# Side-chain swaps in a nanobody against enoyl-CoA hydratase

The target was a bacterial enoyl-CoA hydratase.

Target sequence: MTRFDSYRDAFPNARLTRKPNGVLEIALHTEGGKLVFNGHTHEQFVDLFHAVGEDRETRVVVLTGTGDAFMDAISPEGFDFFSPLGYDKILREGRKVLTNILDVEVPMITALYCCTANMRC

Starting nanobody, numbered sequentially along the chain: QVQLVETGGGLVQAGGSLRLSCATSGFDSNLYMQGWYRQAPGKERELVASIFSNGQMLYADSVKGRFTISRDNAKNTISLEMNSLKPDDTAVYYCNIISFFIFMSQNWGQGTQVTVSS

A model of the two together, with the target as the first chain:
């Protein structure tokens, strides 16, 4: 069992593929289509990039979307904007995602094809 | 840079109506939430209504059925139609845009006063 095997299927909104040459491909998706960003993905990405950063067998990360856009839209599901605890969780998760991305100590490449500056096609 | 300008506040009698507008400029992200907040004297700023980039809307329980948020992408404006106004709706109303790319970054307008007399 490799480190990758421990997390490869742990993330419903990220399809992970390990190449023999040490490339990790992360394809963000919602049910196989364009990613819908919401509170569930916001929380999930904290753990995703932590697991990626802890995987010392990775040499390069390729991060991409699915379909004709990197992200489709933001929806309110999974966020709580009406309580202090919900707001604190959102801010804490945002800081942790950034920290965990910066702790990925290998090159990370974003593959965008048709959706240029505004993340849409 | 993002600029937000609220208009449409004023004095109105209980049961009356107002329509607030918020013009935006300098904003070029589709990963956002736009919304209206309010702050009464001595109280915390609270969310009143929001609209997400996917078109879904949220309302505070205290305004459901009375307030309607809408967005006009061609004019880069959001609006808040306020009906059946109550004295408890008296506050400074702020529009805001929150971007959700990794960080929440927030941009606020100067606010517009709404006063509901009994």

Every structure and binding effect described here was predicted by computation, not measured.

## CDR2 and the target's Ile74–Phe82 loop

The first candidate, Phe52Tyr/Ser53Val/Leu58Tyr, ranked far lower than the starting sequence, which remained the template. Originally, binder Phe52 lay against target Ile74, Ser75, Pro76 and Phe81, binder Ser53 hydrogen-bonded to the target's Ile74 backbone, and binder Leu58 covered target Pro76, Phe81 and Phe82. The candidate could not be placed reliably. Added bulk may have crowded this largely nonpolar loop.

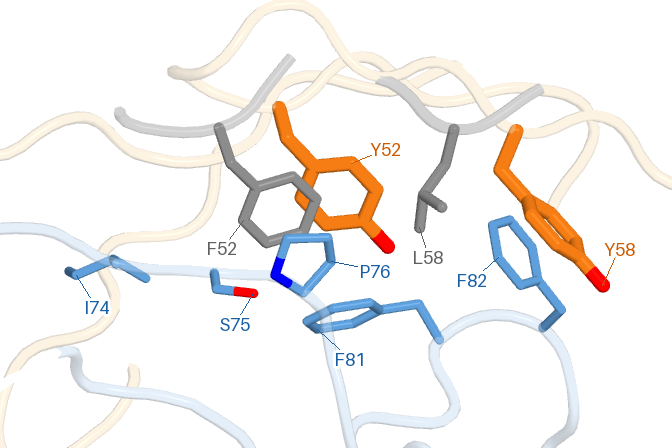
Phe52Tyr and Leu58Tyr beside target Ile74, Ser75, Pro76, Phe81 and Phe82, with old side chains gray, new ones orange and target residues blue. Dashes in these pictures mark polar contacts in a single prediction; the discussion ignores those that don't recur across predictions.

Leu31Glu/Gln106Leu came out about level in the prediction and was not kept. In CDR1, Glu31 rested on target Met71 as leucine had, suggesting that this contact could accommodate a charged side chain. Neither residue at CDR3 position 106 engaged the target consistently, and binder Ser53 added a backbone-to-backbone hydrogen bond with target Ile74.

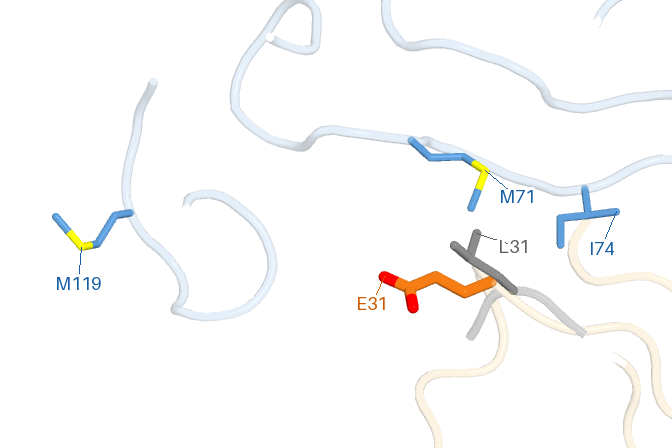
Leu31Glu with target Met71, Ile74 and Met119.

Ser53Leu/Gln106Leu was computed to be unfavorable, and its binding position was uncertain. Since Gln106Leu had just been tolerated, suspicion fell on binder position 53. Leucine is much larger than serine and has no hydroxyl, so it may have fitted poorly against the target's Ile74 backbone.

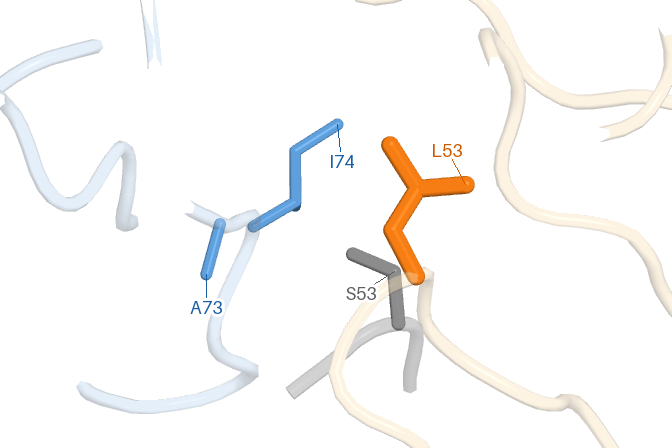
Ser53Leu next to target Ala73 and Ile74.

With Phe52Asn/Phe103Val, the design ranked lower and again lacked a dependable pose. Binder Phe103, in CDR3, had made no lasting contact, whereas binder Phe52 had spanned the target loop from Ile74 to Phe81. Replacing that broad ring with a small amide was the likelier cause, though the swaps were not separated.

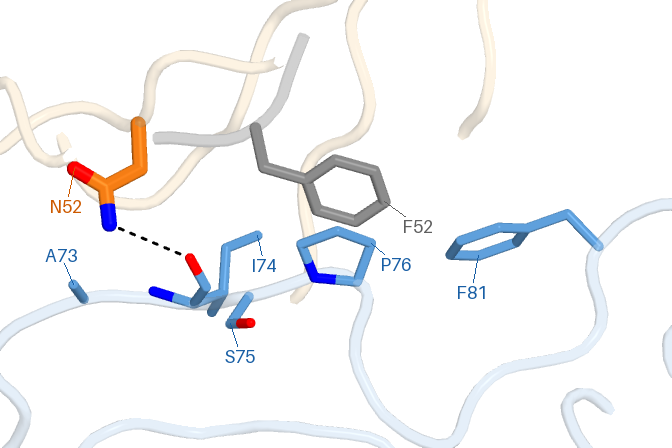
Phe52Asn with target Ala73, Ile74, Ser75, Pro76 and Phe81.

## Side chains across CDR1 and CDR2

Asn30Ser/Gln56Glu was computed to be roughly neutral, leaving the template unchanged. Binder Asn30 had only grazed target Asp72 and Asn118, and serine still brushed the latter. Binder Glu56 leaned on target Pro76 just as the similarly shaped glutamine had, so that contact seemed indifferent to charge.

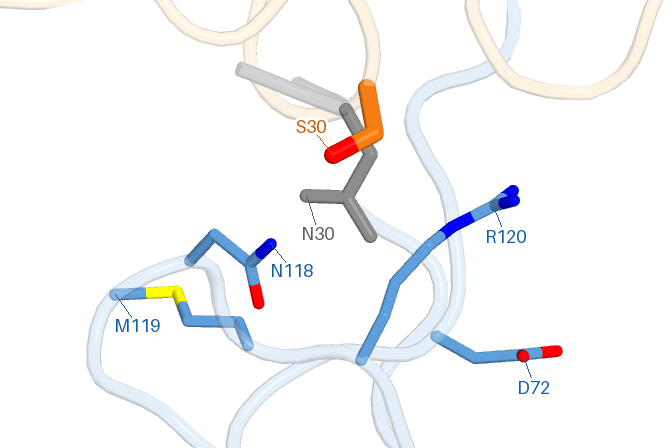
Asn30Ser near target Asp72, Asn118, Met119 and Arg120.

Leu31Phe/Leu58Phe came out behind in the prediction. The binder's Leu31 had touched target Met71, and its Leu58 had touched target Pro76, Phe81 and Phe82. With both replaced, no trustworthy placement emerged. Phenylalanine is hydrophobic too, but its rigid ring may have been the wrong shape at one or both sites.

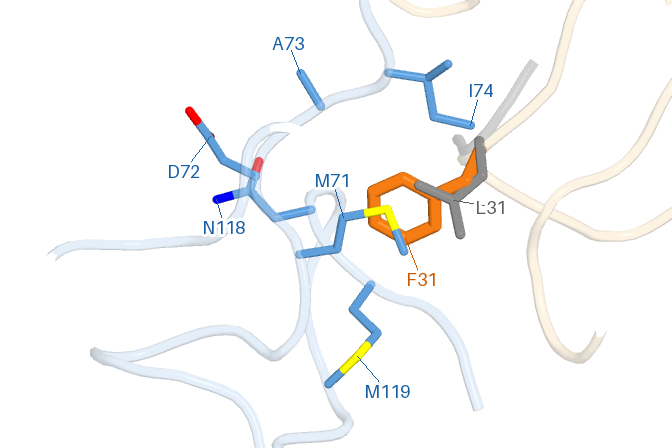
Leu31Phe beside target Met71 through Ile74, Asn118 and Met119.

The candidate Phe52Tyr/Ser53Tyr ranked lower, without a convincing pose. It added a hydroxyl to the binder ring lying on target Ile74 and Phe81, and put a large ring where serine had bonded to the target backbone. The second swap fitted a pattern of larger residues faring poorly at binder position 53.

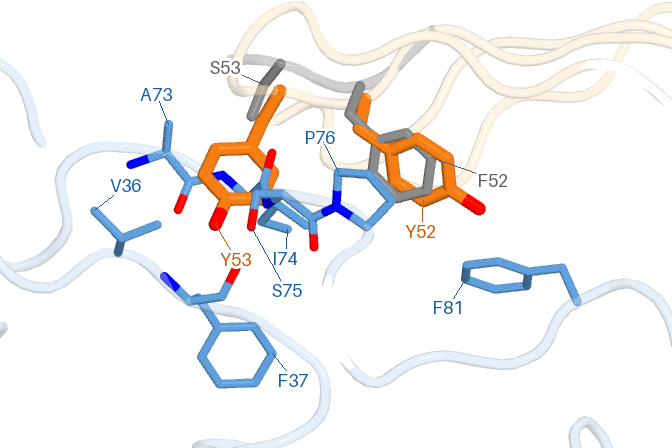
Phe52Tyr/Ser53Tyr laid onto the earlier design's pose, with target Val36, Phe37, Ala73 through Pro76, and Phe81.

For Asn30Leu/Tyr32Gln, the ranking hardly moved, and neither swap was retained. Binder Leu30 settled against target Arg120, replacing asparagine's faint contacts, while binder Gln32 skimmed target Ile74 as tyrosine had. Both CDR1 positions appeared peripheral in this template.

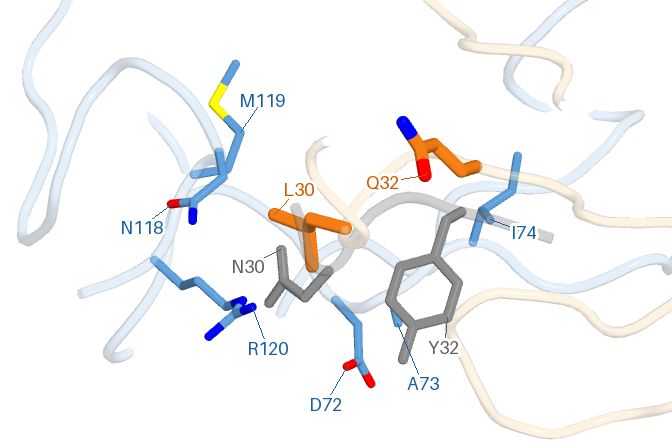
Asn30Leu/Tyr32Gln near target Asp72 through Ile74 and Asn118 through Arg120.

Phe52Ser/Leu58Tyr was computed to be unfavorable, and the candidate could not be positioned with confidence. Serine removed most of the surface that binder Phe52 had offered the target loop, while tyrosine enlarged the side chain facing target Phe81 and Phe82. Either could have disturbed the fit.

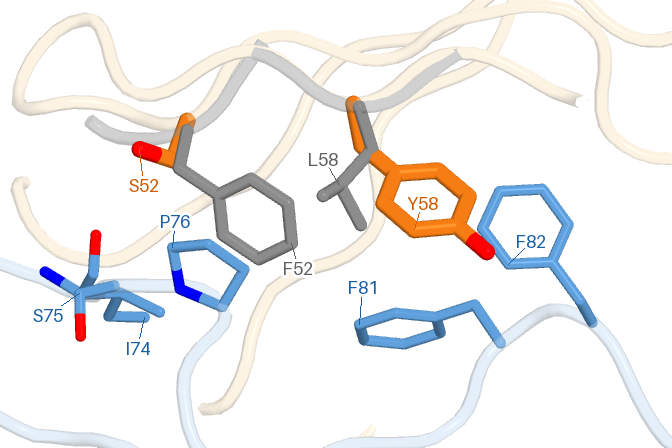
Phe52Ser/Leu58Tyr laid onto the earlier design's pose, with target Ile74, Ser75, Pro76, Phe81 and Phe82.

Ser53Ala/Tyr59Phe/Phe103Leu ranked about the same as the template and was set aside. Binder Ala53 gave up the hydrogen bond to target Ile74, and binder Asn54 lost both its backbone bond to that residue and its contact with target Ser75. Binder position 59 still grazed target Phe82, and 103 stayed unengaged. That alanine was tolerated suggested that small size mattered more at binder position 53 than the hydroxyl did.

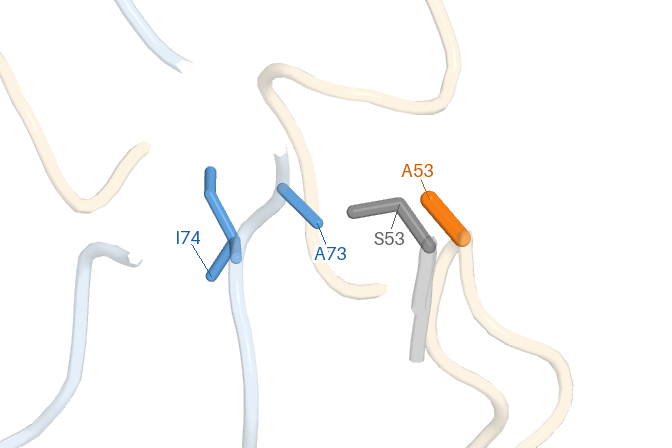
Ser53Ala next to target Ala73 and Ile74.

The prediction for Gln56Asp/Tyr59Trp was also about even, so the starting sequence stayed the template. The shorter binder Asp56 still reached target Pro76. Despite its larger ring, binder Trp59 made only the same glancing contact with target Phe82.

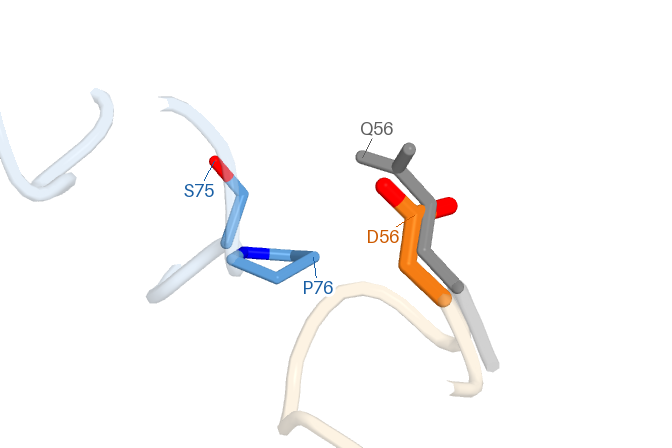
Gln56Asp beside target Ser75 and Pro76.

## CDR3 and the target's helices

Ile102Leu/Gln106Glu came out far ahead in the prediction and became the template. Binder Gln106 had made no consistent contact, but Glu106 hydrogen-bonded to target Tyr87 and lay against both that ring and target Leu91. Binder Leu102 lightly touched target Leu98, as isoleucine had, and also target Ile101.

Elsewhere, binder Ile98 reached target Tyr87, binder Leu31 reached target Asp72, and CDR2's hydrogen bonds to target Ile74 rearranged. A carboxylate is a good acceptor for a tyrosine hydroxyl, which made Glu106 a plausible source of the gain, but neither swap was tested alone.

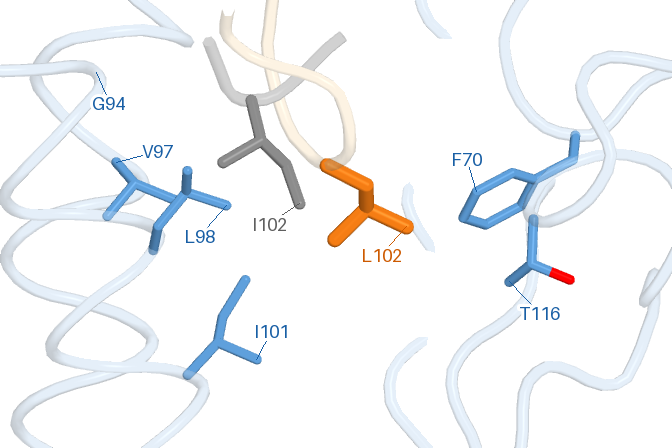
Ile102Leu with target Phe70, Gly94, Val97, Leu98, Ile101 and Thr116.

Against this new template, Tyr32Gln/Phe101Glu ranked lower. Binder Phe101 had nestled among target Leu28, Phe37, Phe45, Phe49, Met71 and Val97. Glutamate held none of those contacts, and the binder shifted on the target. Binder Gln32 still skimmed target Ile74 and had been tolerated earlier, so trading a hydrophobic ring for a charge probably caused the drop.

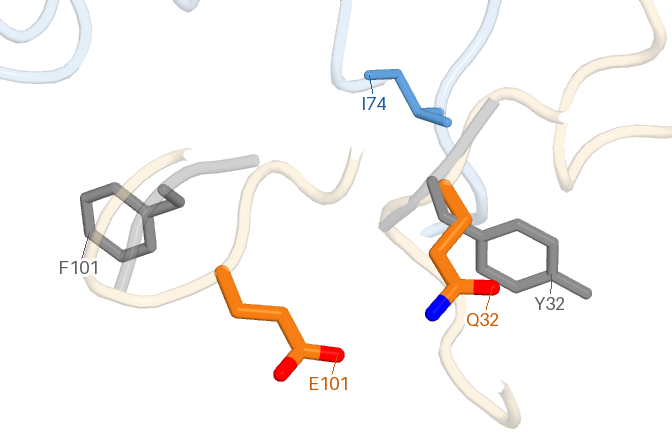
Phe101Glu/Tyr32Gln near target Ile74, with the old binder laid onto the new pose.

## CDR1 and its neighbors around target Met71

Leu31Tyr/Leu58Gln/Phe103Gly was computed to be favorable, and all three swaps were carried forward. Binder Leu31 had contacted target Phe37, Met71 and Asp72. Tyr31 left the first, added target Ile74 and Asn118, and hydrogen-bonded to the target's Met71 backbone. Binder Gln58 kept only target Phe82 from leucine's contacts, and binder Gly103 brushed target Gly94 and Val97, whereas phenylalanine had brushed target Ala117.

Binder Phe52 also spread onto target Ser75 and Phe79. Tyrosine's combination of ring and hydroxyl may have suited the exposed target backbone, although the credit could not be divided among the swaps.

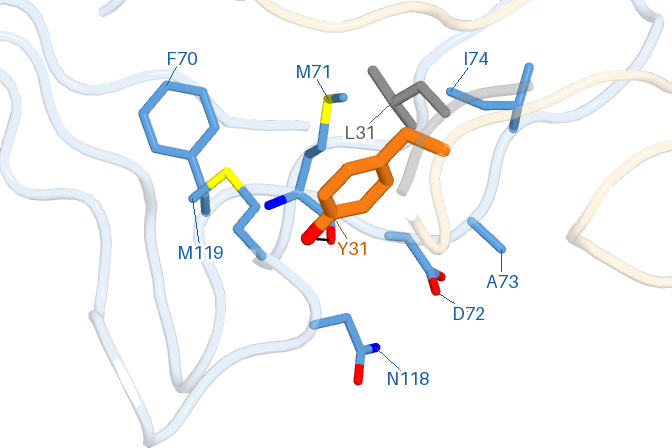
Leu31Tyr with target Phe70 through Ile74, Asn118 and Met119.

Asp28Met/Tyr31Thr/Phe101Ser came out behind this template in the prediction. Binder Met28 could not replace aspartate's salt bridge to target Arg120, and binder Thr31 kept just a faint touch on target Ile74. Binder Ser101 lost the contacts that phenylalanine had been making, by then with target Phe70 and Leu112. A new hydrogen bond from binder Tyr32 to target His42 apparently did not compensate.

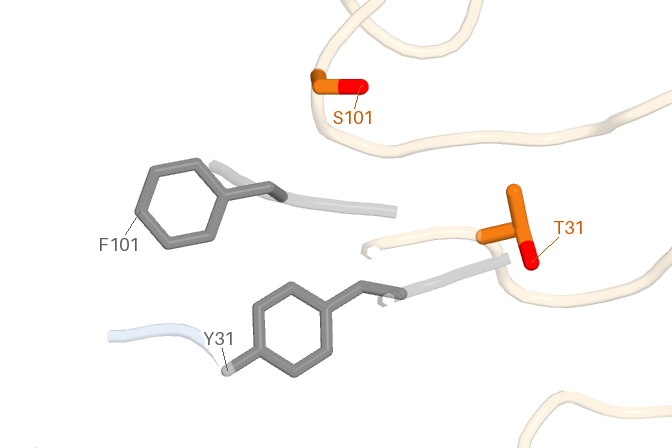
Tyr31Thr and Phe101Ser, with the old binder laid onto the new pose and no target residue close enough to draw.

Next, Tyr31Phe/Gln56Asp/Phe101Leu ranked lower. Binder Phe31 stayed on target Met71 and Ile74 but lost the hydrogen bond and the contacts with target Asp72 and Asn118. Binder Asp56 kept target Pro76, while binder Leu101 found no stable partner. These conservative swaps hinted that the hydroxyl at 31, the ring at 101, or both were useful.

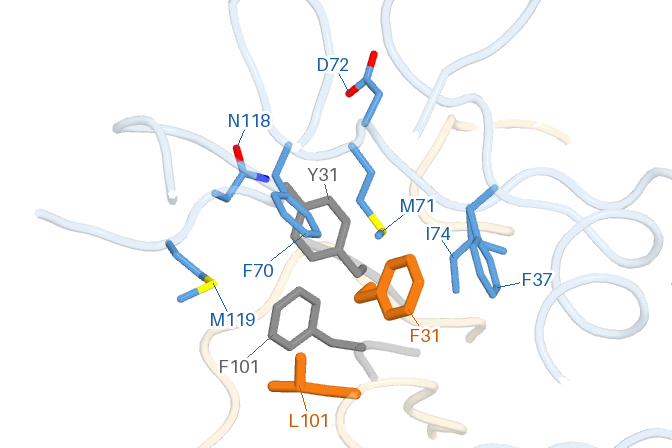
Tyr31Phe and Phe101Leu with target Phe37, Phe70, Met71, Asp72, Ile74, Asn118 and Met119.

Asp28Thr/Asn54Gly was computed to be unfavorable. Uncharged Thr28 on the binder lost the salt bridge to target Arg120. Binder Asn54 had lain along target Ala73, Ile74 and Ser75 with a backbone hydrogen bond to Ile74, whereas glycine only grazed the first two. Glycine can form such a bond, so its flexibility may have loosened the CDR2 turn.

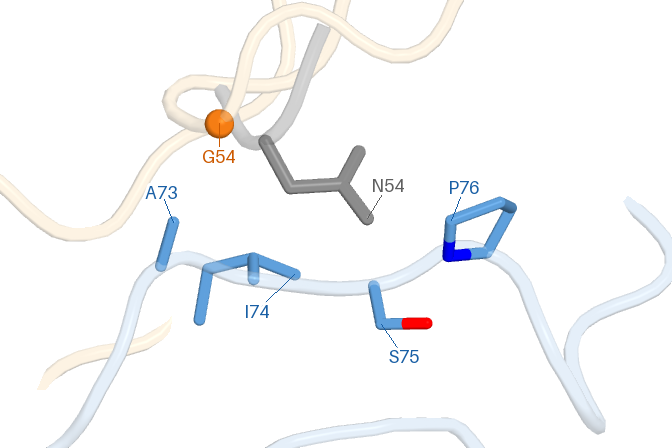
Asn54Gly beside target Ala73, Ile74, Ser75 and Pro76.

In the prediction, Tyr31His/Leu102Glu came out behind. Binder His31 touched target Met71 and Ile74 without reproducing tyrosine's hydrogen bond. Binder Leu102 had been resting on target Phe70 and Ile101, and glutamate abandoned both, probably because a charge suited that greasy surface poorly. The neighboring binder Phe100 and Phe101 also changed partners.

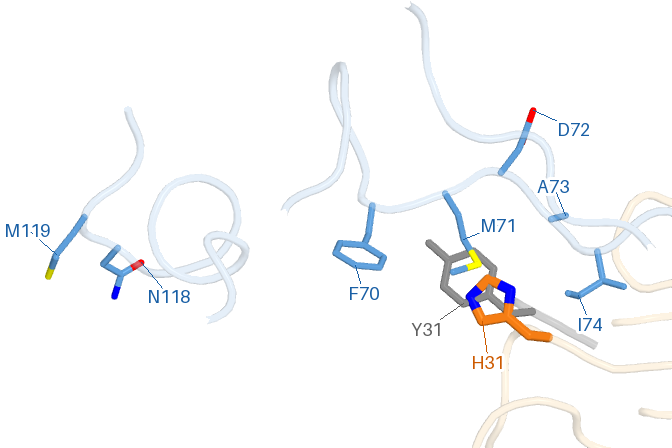
Tyr31His with target Phe70 through Ile74, Asn118 and Met119.

Asn30Arg/Tyr59Phe ranked higher and became the template. Binder Asn30 had hydrogen-bonded to target Asn118, while Arg30 only skimmed target Ala69 and Met71 through Ile74. Binder Phe59 grazed target Phe82 as before. Binder Ser53 gained a backbone bond with target Ile74 and binder Phe100 reached target Ile90, but binder Tyr31 lost its hydrogen bond. Arginine's charge might have complemented target Asp72, though no salt bridge appeared and the contacts did not clearly explain the gain.

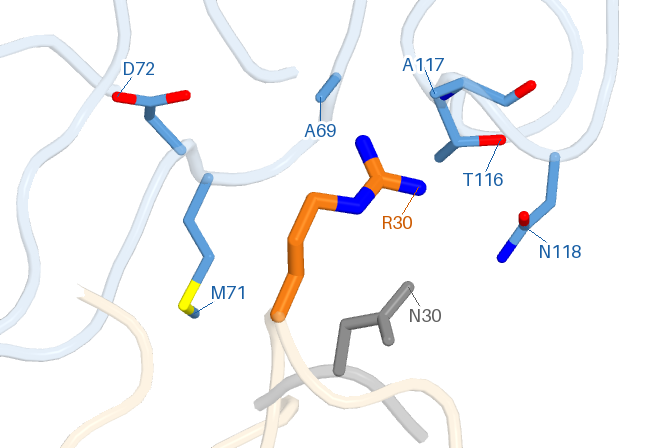
Asn30Arg near target Ala69, Met71, Asp72, Thr116, Ala117 and Asn118.

## The interface as a whole

The best design carried Asn30Arg/Leu31Tyr/Leu58Gln/Tyr59Phe/Ile102Leu/Phe103Gly/Gln106Glu. It ranked far higher than the starting nanobody, with a confidently predicted interface.

Final sequence: QVQLVETGGGLVQAGGSLRLSCATSGFDSRYYMQGWYRQAPGKERELVASIFSNGQMQFADSVKGRFTISRDNAKNTISLEMNSLKPDDTAVYYCNIISFFLGMSENWGQGTQVTVSS

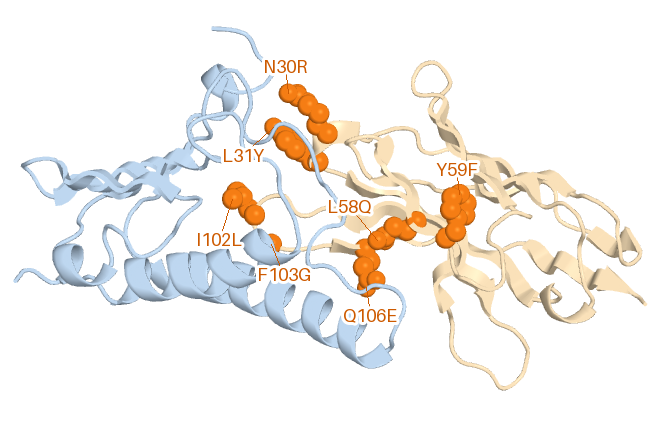
The final complex, with the target pale blue, the binder pale orange and side chains that differ from the start as orange spheres.

Along the target's Ile74–Phe82 loop, the predictions favored phenylalanine at binder position 52, a small residue at 53, and asparagine at 54, the last two hydrogen-bonding to the target backbone. Binder Met33, Leu47, Ala60 and Ile98, which were never varied, covered target Phe81 and Phe82. Leucine or glutamine served at binder position 58, while 56 and 59 accepted several side chains.

In CDR3, the predictions favored a hydrophobic run with a polar end. Binder Phe100 lay among target Phe37, His42, Ile74, Phe79 and Ile90, and binder Phe101 met target Phe70 and Leu112. Binder Leu102 and Met104 rested on helical target residues, and binder Glu106 hydrogen-bonded to target Tyr87. In CDR1, the favored residues were tyrosine at 31, against target Met71 even without its hydrogen bond, and aspartate at 28, which had paired with target Arg120 in an earlier template.

The predictions argued against replacing binder Phe52 or Phe101, enlarging 53, placing glycine at 54 or a ring at 58, putting a charge at 102, and removing the one at 28. Because every candidate combined swaps, these preferences remained inferences about individual positions.